Client: The target is an HTH araC/xylS-type domain-containing protein from Comamonas thiooxydans: MLDRLVLQSASVREQQALARPLGGLAAQVRRRVLEYIDAHLARSEALTLSQLAQVANLSEFHFARMFRQSMGCTPHGWIALKRLARARDLLGQPRGAPALEMVAAECGYSSASHLARSFRVEMGVTPTQYARARRNT

The starting minibinder is: KKLSKKEKKELYKEFLKVAKKEYKKKGKKFNLREVREIFEDYLELLEYGKSDNPEDISPESVIEEALQ

Predicted complex (target, then binder):
């Protein structure tokens, strides 16, 4: 009985290790960086590569490389994904989407135009088209 | 600081040339997948790094550091 439980625990740890990217940020550092990004998502001046690298206590290059190994994308690729996700949430609100300038500000885009370009590249539709589609069945 | 798609294509061509030389210097078999990943890191540095002069970040230095 005990030998079987020990073997199952070791198998779970082995599967978790195989599922993780090789190399990359230590788990504590990764969590700290991701929490920092989420907390500052709307403030581009707080999300420079230099600032993110300081949070990780790494050089810019080593941070960018370790982050990509952990996350599967670059630091600013991740920030773009998080901003897009927040924009979709705001645009899809049941009570109606905020003005595009407000969505841009809340997500960290420099302008409604920046939001629209980034959103169209990733989603294939404009923010206005997306919000309209979410209101309709 | 944002690079156009055309600029990225031109940078990639030059990056490949440098990478082939660096892999050869190190006696490593050229690995295109690795080089593409290092190039993504290079672009991150160019577009979002703190350097006052983007040319201070060379393909040679980035590839050499990645191959250590």
């Amino acid at each position: 009985m005990l030998d079987r439980l020990v073997l199952q625990s070791a198998s779970v740890r082995e599967q978790q290790a195989l599922a993780r990217p090789l190399g990359g940020l230590a788990a504590q550092v990764r969590r700290r960086v991701l929490e920092y990004i989420d907390a500052h998502l709307a403030r581009s001046e707080a999300l420079t590569l230099s600032q993110l690298a300081q949070v990780a206590n790494l050089s810019e290059f080593h941070f960018a490389r370790m982050f990509r190994q952990s996350m599967g994308c670059t630091p600013h690729g991740w920030i773009a994904l998080k901003r897009l996700a927040r924009a979709r949430d705001l645009l899809g609100q049941p009570r109606g989407a905020p003005a595009l300038e407000m969505v841009a500000a809340e997500c960290g885009y420099s302008s409604a135009s920046h939001l629209a370009r980034s959103f169209r590249v990733e989603m294939g539709v404009t923010p206005t088209q997306y919000a309209r589609a979410r209101r309709n069945t | 600081k944002k690079l156009s798609k055309k600029e990225k294509k031109e940078l990639y061509k030059e990056f490949l040339k440098v990478a082939k030389k660096e892999y050869k210097k190190k006696g490593k078999k050229f690995n295109l997948r690795e080089v593409r990943e290092i190039f993504e890191d290079y672009l991150e540095l160019l577009e979002y790094g703190k350097s006052d002069n983007p040319e201070d970040i060379s393909p040679e230095s980035v590839i050499e550091e990645a191959l250590q």

Consultant: All structures and binding effects here are computed, not measured.

Client: What do L45W and G49M do to the binder?

Consultant: They are expected to hurt badly, so the starting design remains the reference. Binder L45, in helix 2, rests against target E60 and F61, while loop residue G49 grazes target L49 and E60. The variant has no reliable placement, perhaps because the larger side chains crowd this patch.

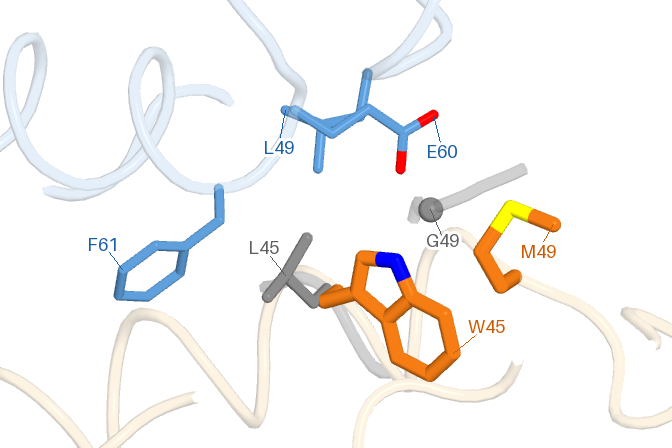
L45W and G49M overlaid on the reference pose near target L49, E60 and F61, with old side chains gray, new ones orange and target residues blue. The close-ups each come from a single predicted structure, whose polar contacts are dashed; the text follows the consensus of the predictions, so the two can differ.

Client: What about L43I with L45V?

Consultant: This pair is computed to be favorable and becomes the reference. Binder V45 keeps the contacts with target E60 and F61 and adds L49, suggesting that a compact, branched side chain fits well. Position 43, also in helix 2, has no consistent target contact either way, though it may contribute. Binder I38 gains contact with target F61, while hydrogen bonds from binder E37 to target R68 and binder E65 to target H62 disappear.

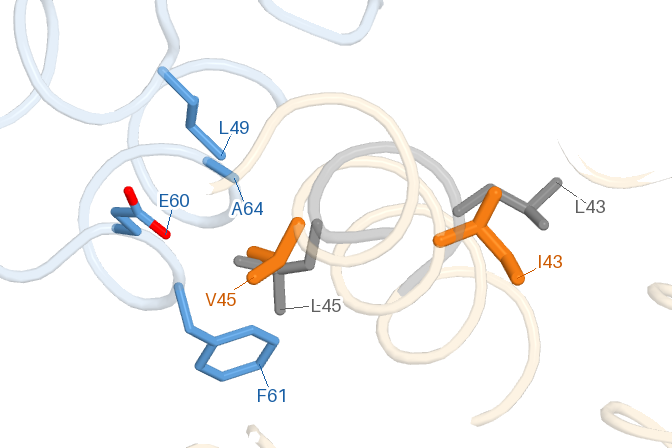
L45V and L43I with target L49, E60, F61 and A64.

Client: And Y42I with I57V?

Consultant: The pair is predicted to be very harmful. In helix 2, binder I42 meets target F61 more fully than tyrosine does, while loop position 57 only skims it either way. Binder E44 loses its hydrogen bond to target T74, and binder E65 trades its F61 contact for a hydrogen bond to target H62. The smaller side chains may support the binder's fold less well.

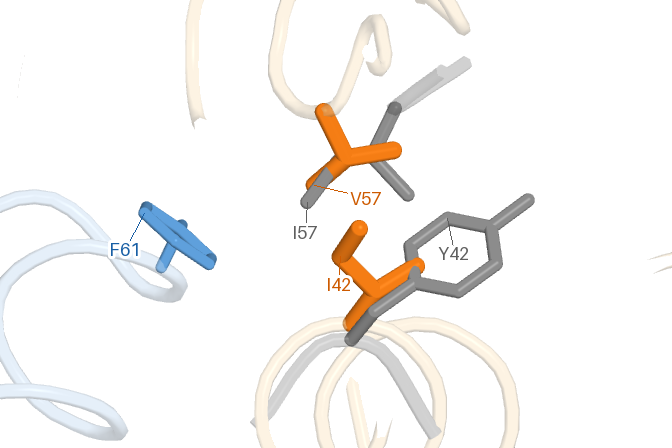
Y42I and I57V beside target F61.

Client: How do E34R and K50H fare?

Consultant: They are computed to be unfavorable. In helix 2, binder R34 gives up glutamate's faint contact with target R65, possibly through charge repulsion. In the loop, H50 keeps the backbone hydrogen bond to target E60 but loses lysine's contact with target S50. Binder Y48 replaces E44 in hydrogen bonding to the side chain of target H76, and binder I38 leaves target F61.

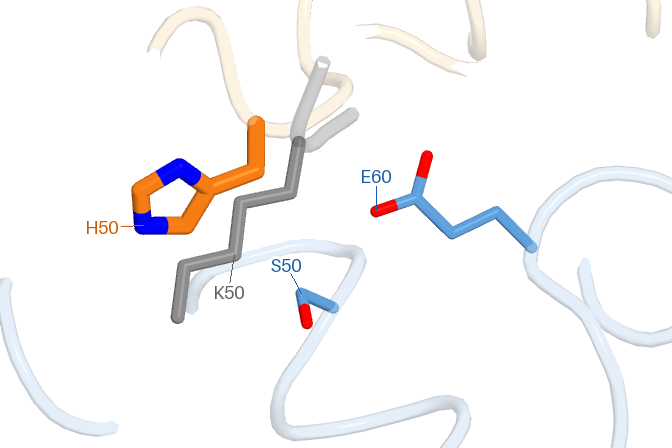
K50H with target S50 and E60.

Client: What happens with E37W and K50W?

Consultant: A strongly harmful effect is predicted, with no dependable pose. The mutations remove binder E37's salt bridge from helix 2 to target R68 and the lysine lying against target S50. Either bulky ring could be responsible.

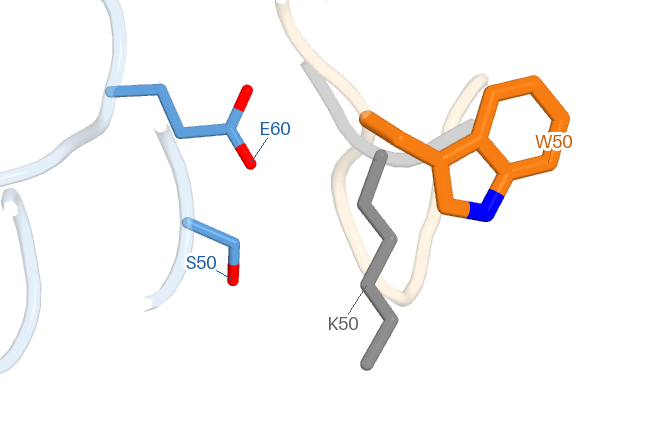
K50W near target S50 and E60.

Client: And E37I with E40I?

Consultant: These are expected to help, and they join L43I and L45V in the reference. Binder I37 still leans on target R68 without the salt bridge, which therefore seems dispensable. Its helix 2 neighbor, position 40, only brushes target R68 and T74 before and after. Binder E65 regains its hydrogen bond to target H62. Isoleucine may suit the nonpolar stem of arginine, but neither mutation can be credited alone.

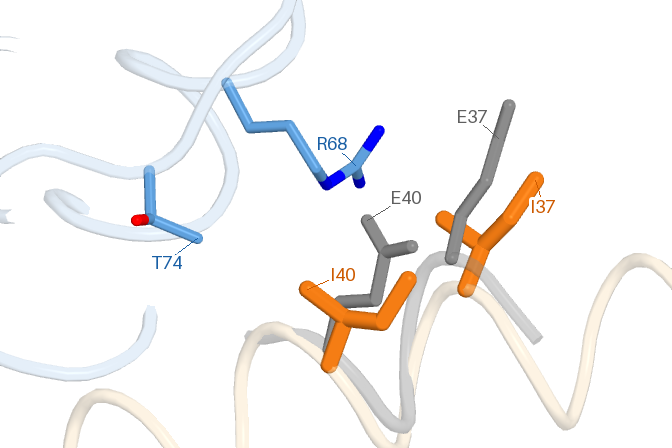
E40I and E37I with target R68 and T74.

Client: What comes of Y48T and A66W?

Consultant: They are computed to be highly unfavorable, leaving the binding position uncertain. Binder Y48, in helix 2, lies against target H76 and forms a backbone-to-backbone hydrogen bond with target L49. Threonine may be too small to replace the ring, while tryptophan adds bulk in helix 3, where binder A66 just reaches target R65.

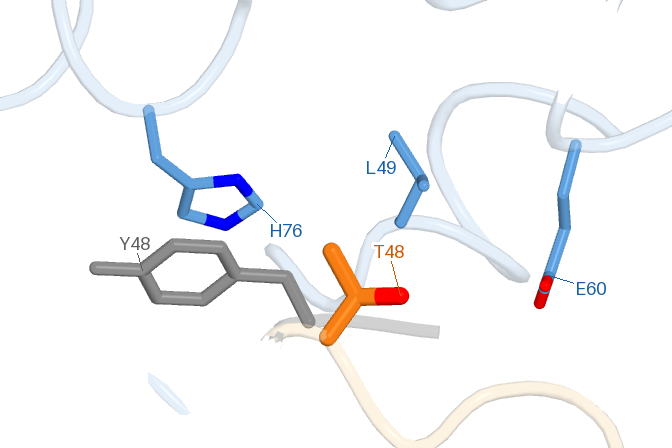
Y48T overlaid on the reference pose near target L49, E60 and H76.

Client: How about Y48W with S51D?

Consultant: Expect this pair to hurt considerably. Binder W48 spreads across target T48, L49, L52, P75, H76 and I79, but the backbone hydrogen bond to L49 vanishes. Binder E44 also loses its L49 contact and hydrogen bonds to target T74 and H76, so the larger ring may displace it. In the loop, D51 loses serine's slight contact with target E60, a like charge.

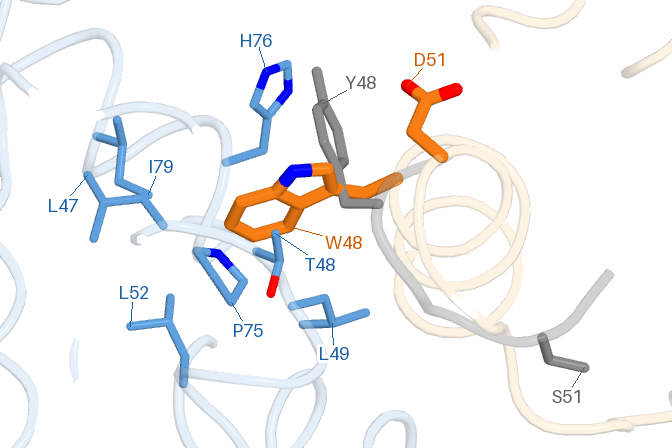
Y48W and S51D with target L47, T48, L49, L52, P75, H76 and I79.

Client: And I40F with E44N?

Consultant: The variant is predicted to be very harmful. Binder F40 engages target R68 and T74 more fully than isoleucine. However, E44 in helix 2 touches target L49, T74, P75 and H76, hydrogen bonding to T74 and H76, whereas N44 merely touches T74. Binder Y48 loses its backbone bond too. Asparagine, shorter and neutral, probably cannot sustain this network.

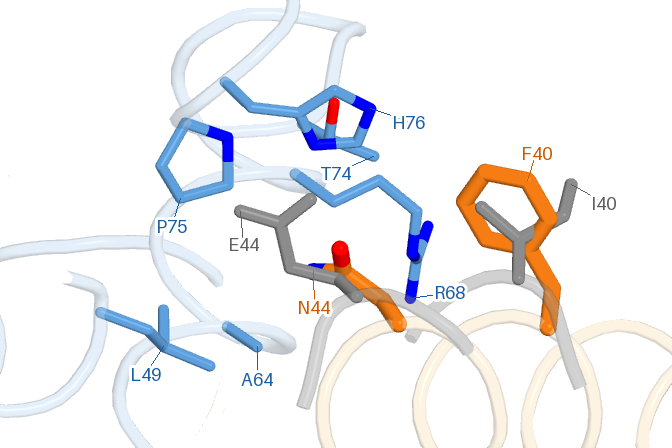
E44N and I40F with target L49, A64, R68, T74, P75 and H76.

Client: What if Y48W comes with K50E?

Consultant: That is computed to be strongly unfavorable. Binder W48 again gains broad contact while losing its backbone bond, and E44 suffers the same losses as with Y48W and S51D, which implicates the tryptophan. Binder E50 still touches target S50 but loses the backbone hydrogen bond to target E60.

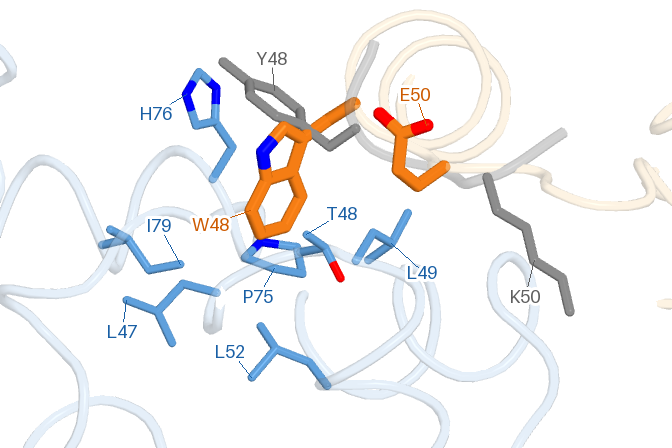
Y48W and K50E with target L47, T48, L49, L52, P75, H76 and I79.

Client: What about V45M and G49H?

Consultant: They are expected to hurt greatly, and no trustworthy pose emerges. Methionine lengthens the binder side chain nestled among target L49, E60 and F61, and histidine adds a ring in place of the nearby glycine. Space may be tight here.

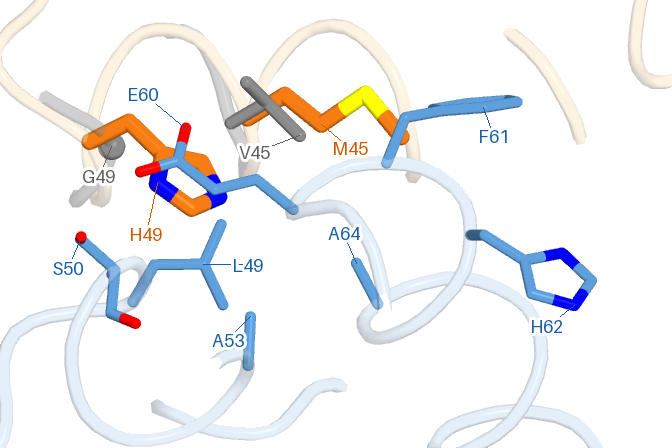
V45M and G49H overlaid on the reference pose near target L49, E60 and F61.

Client: And G49V with S51R?

Consultant: The prediction is severely harmful, again without a clear placement. Both original loop residues make only glancing contact with target E60, and G49 with target L49 too. Since every replacement of binder G49 accompanies a lost pose, the loop may need glycine's size or backbone freedom, though another mutation is always present.

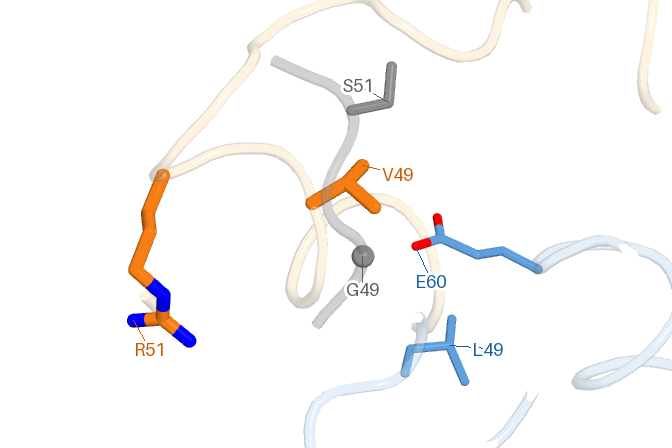
G49V and S51R overlaid on the reference pose near target L49 and E60.

Client: How do D41S and E44S compare?

Consultant: They are computed to be much less favorable. Binder D41, in helix 2, touches target F61, R65 and R68, forming a salt bridge with R68. S41 loses that bridge, though it hydrogen bonds to R65's backbone and binder I40 settles against R68. Binder S44 scarcely reaches the target. The serines seem to lack the charge and reach needed.

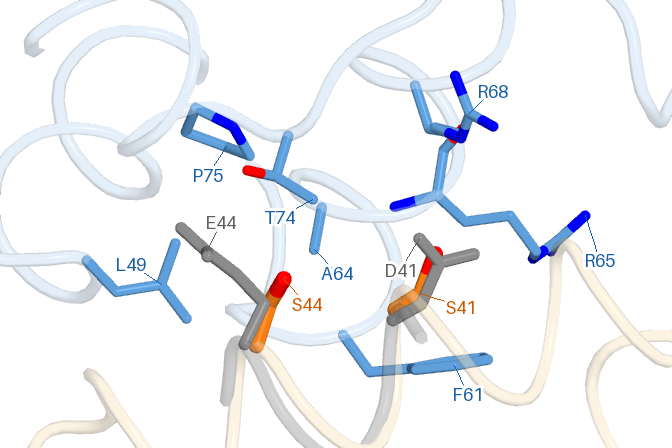
D41S and E44S with target L49, F61, A64, R65, R68, T74 and P75.

Client: And D41N with Y48W?

Consultant: These are predicted to be highly harmful, with no credible pose. Asparagine keeps roughly aspartate's shape but cannot form the salt bridge to target R68, which may compound the disruption seen with binder W48.

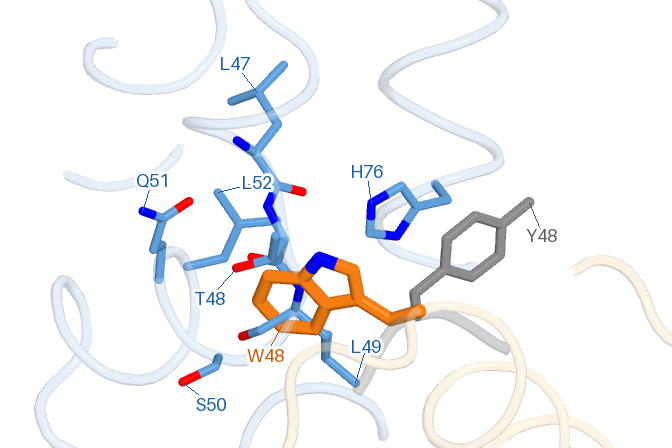
Y48W overlaid on the reference pose near target T48, L49, L52 and H76.

Client: What do I40S and A66K do?

Consultant: They are expected to hurt substantially. Binder S40, like isoleucine, has only marginal contact with target R68 and T74. Binder K66 puts a positive charge near target R65, so repulsion is plausible, although losing the isoleucine may also matter.

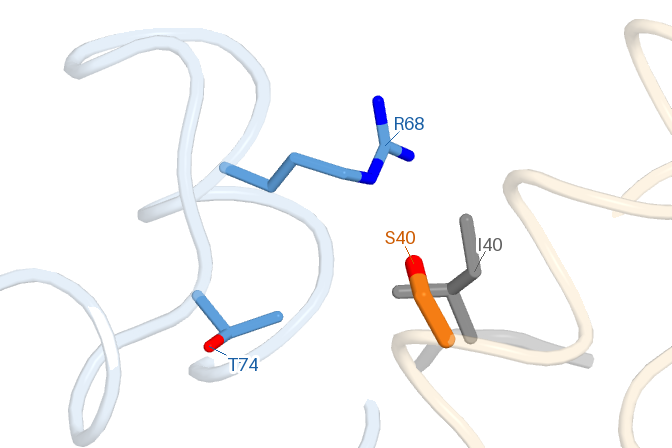
I40S with target R68 and T74.

Client: And K50E with E65D?

Consultant: The pair is computed to be very unfavorable. Binder E50 keeps lysine's contacts and adds a hydrogen bond to target T48. In helix 3, D65 still touches target F61 and hydrogen bonds to H62, as glutamate does. The contacts don't explain this result.

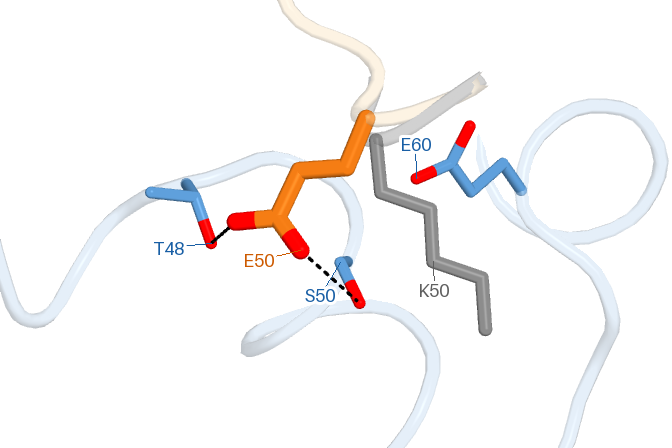
K50E with target T48, S50 and E60.

Client: What about E44W with Y48F?

Consultant: They are predicted to be very harmful, and the pose becomes unreliable. Tryptophan removes the binder carboxylate that bonds to target T74 and H76, while phenylalanine removes only tyrosine's hydroxyl. The first seems the likelier cause, but neither is isolated.

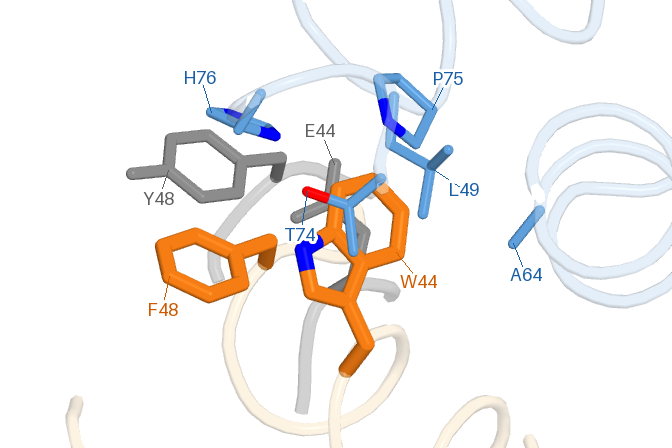
E44W and Y48F with target L49, A64, T74, P75 and H76.

Client: Which design comes out best?

Consultant: The one carrying E37I, E40I, L43I and L45V is computed to be far more favorable than the start, with a confidently predicted interface: KKLSKKEKKELYKEFLKVAKKEYKKKGKKFNLREVRIIFIDYIEVLEYGKSDNPEDISPESVIEEALQ

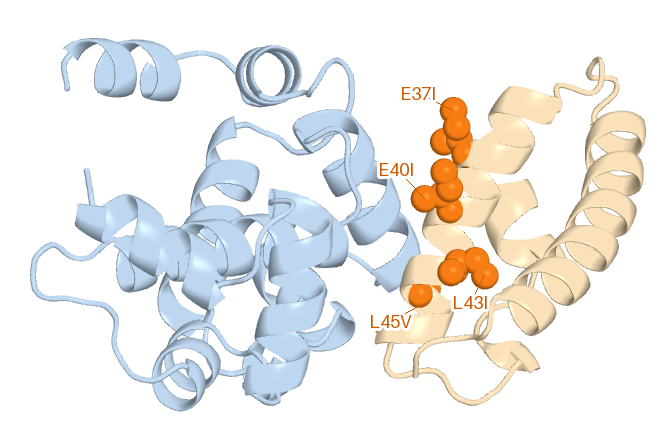
The final complex, with the target pale blue, the binder pale orange and side chains that differ from the start as orange spheres.

Client: So what does this target want from a binder?

Consultant: The predictions favor a helix 2 with glutamate at 44 hydrogen bonding to target T74 and H76, aspartate at 41 pairing with target R68, and tyrosine at 48 against target H76. They favor compact valine at 45 among target L49, E60 and F61, and isoleucines at 37 and 40 near R68. Binder K50 meets target S50 and E60, binder I57, V62 and E65 surround target F61, and E65 also bonds to target H62.

Since the mutations come in pairs, individual preferences are inferences. The predictions argue against bulk at binder 45 and 49, tryptophan at 48, replacing the acids at 41 and 44, and positive charge near target R65. Extra contact seems a poor trade when it costs the hydrogen bonds around binder E44 and Y48.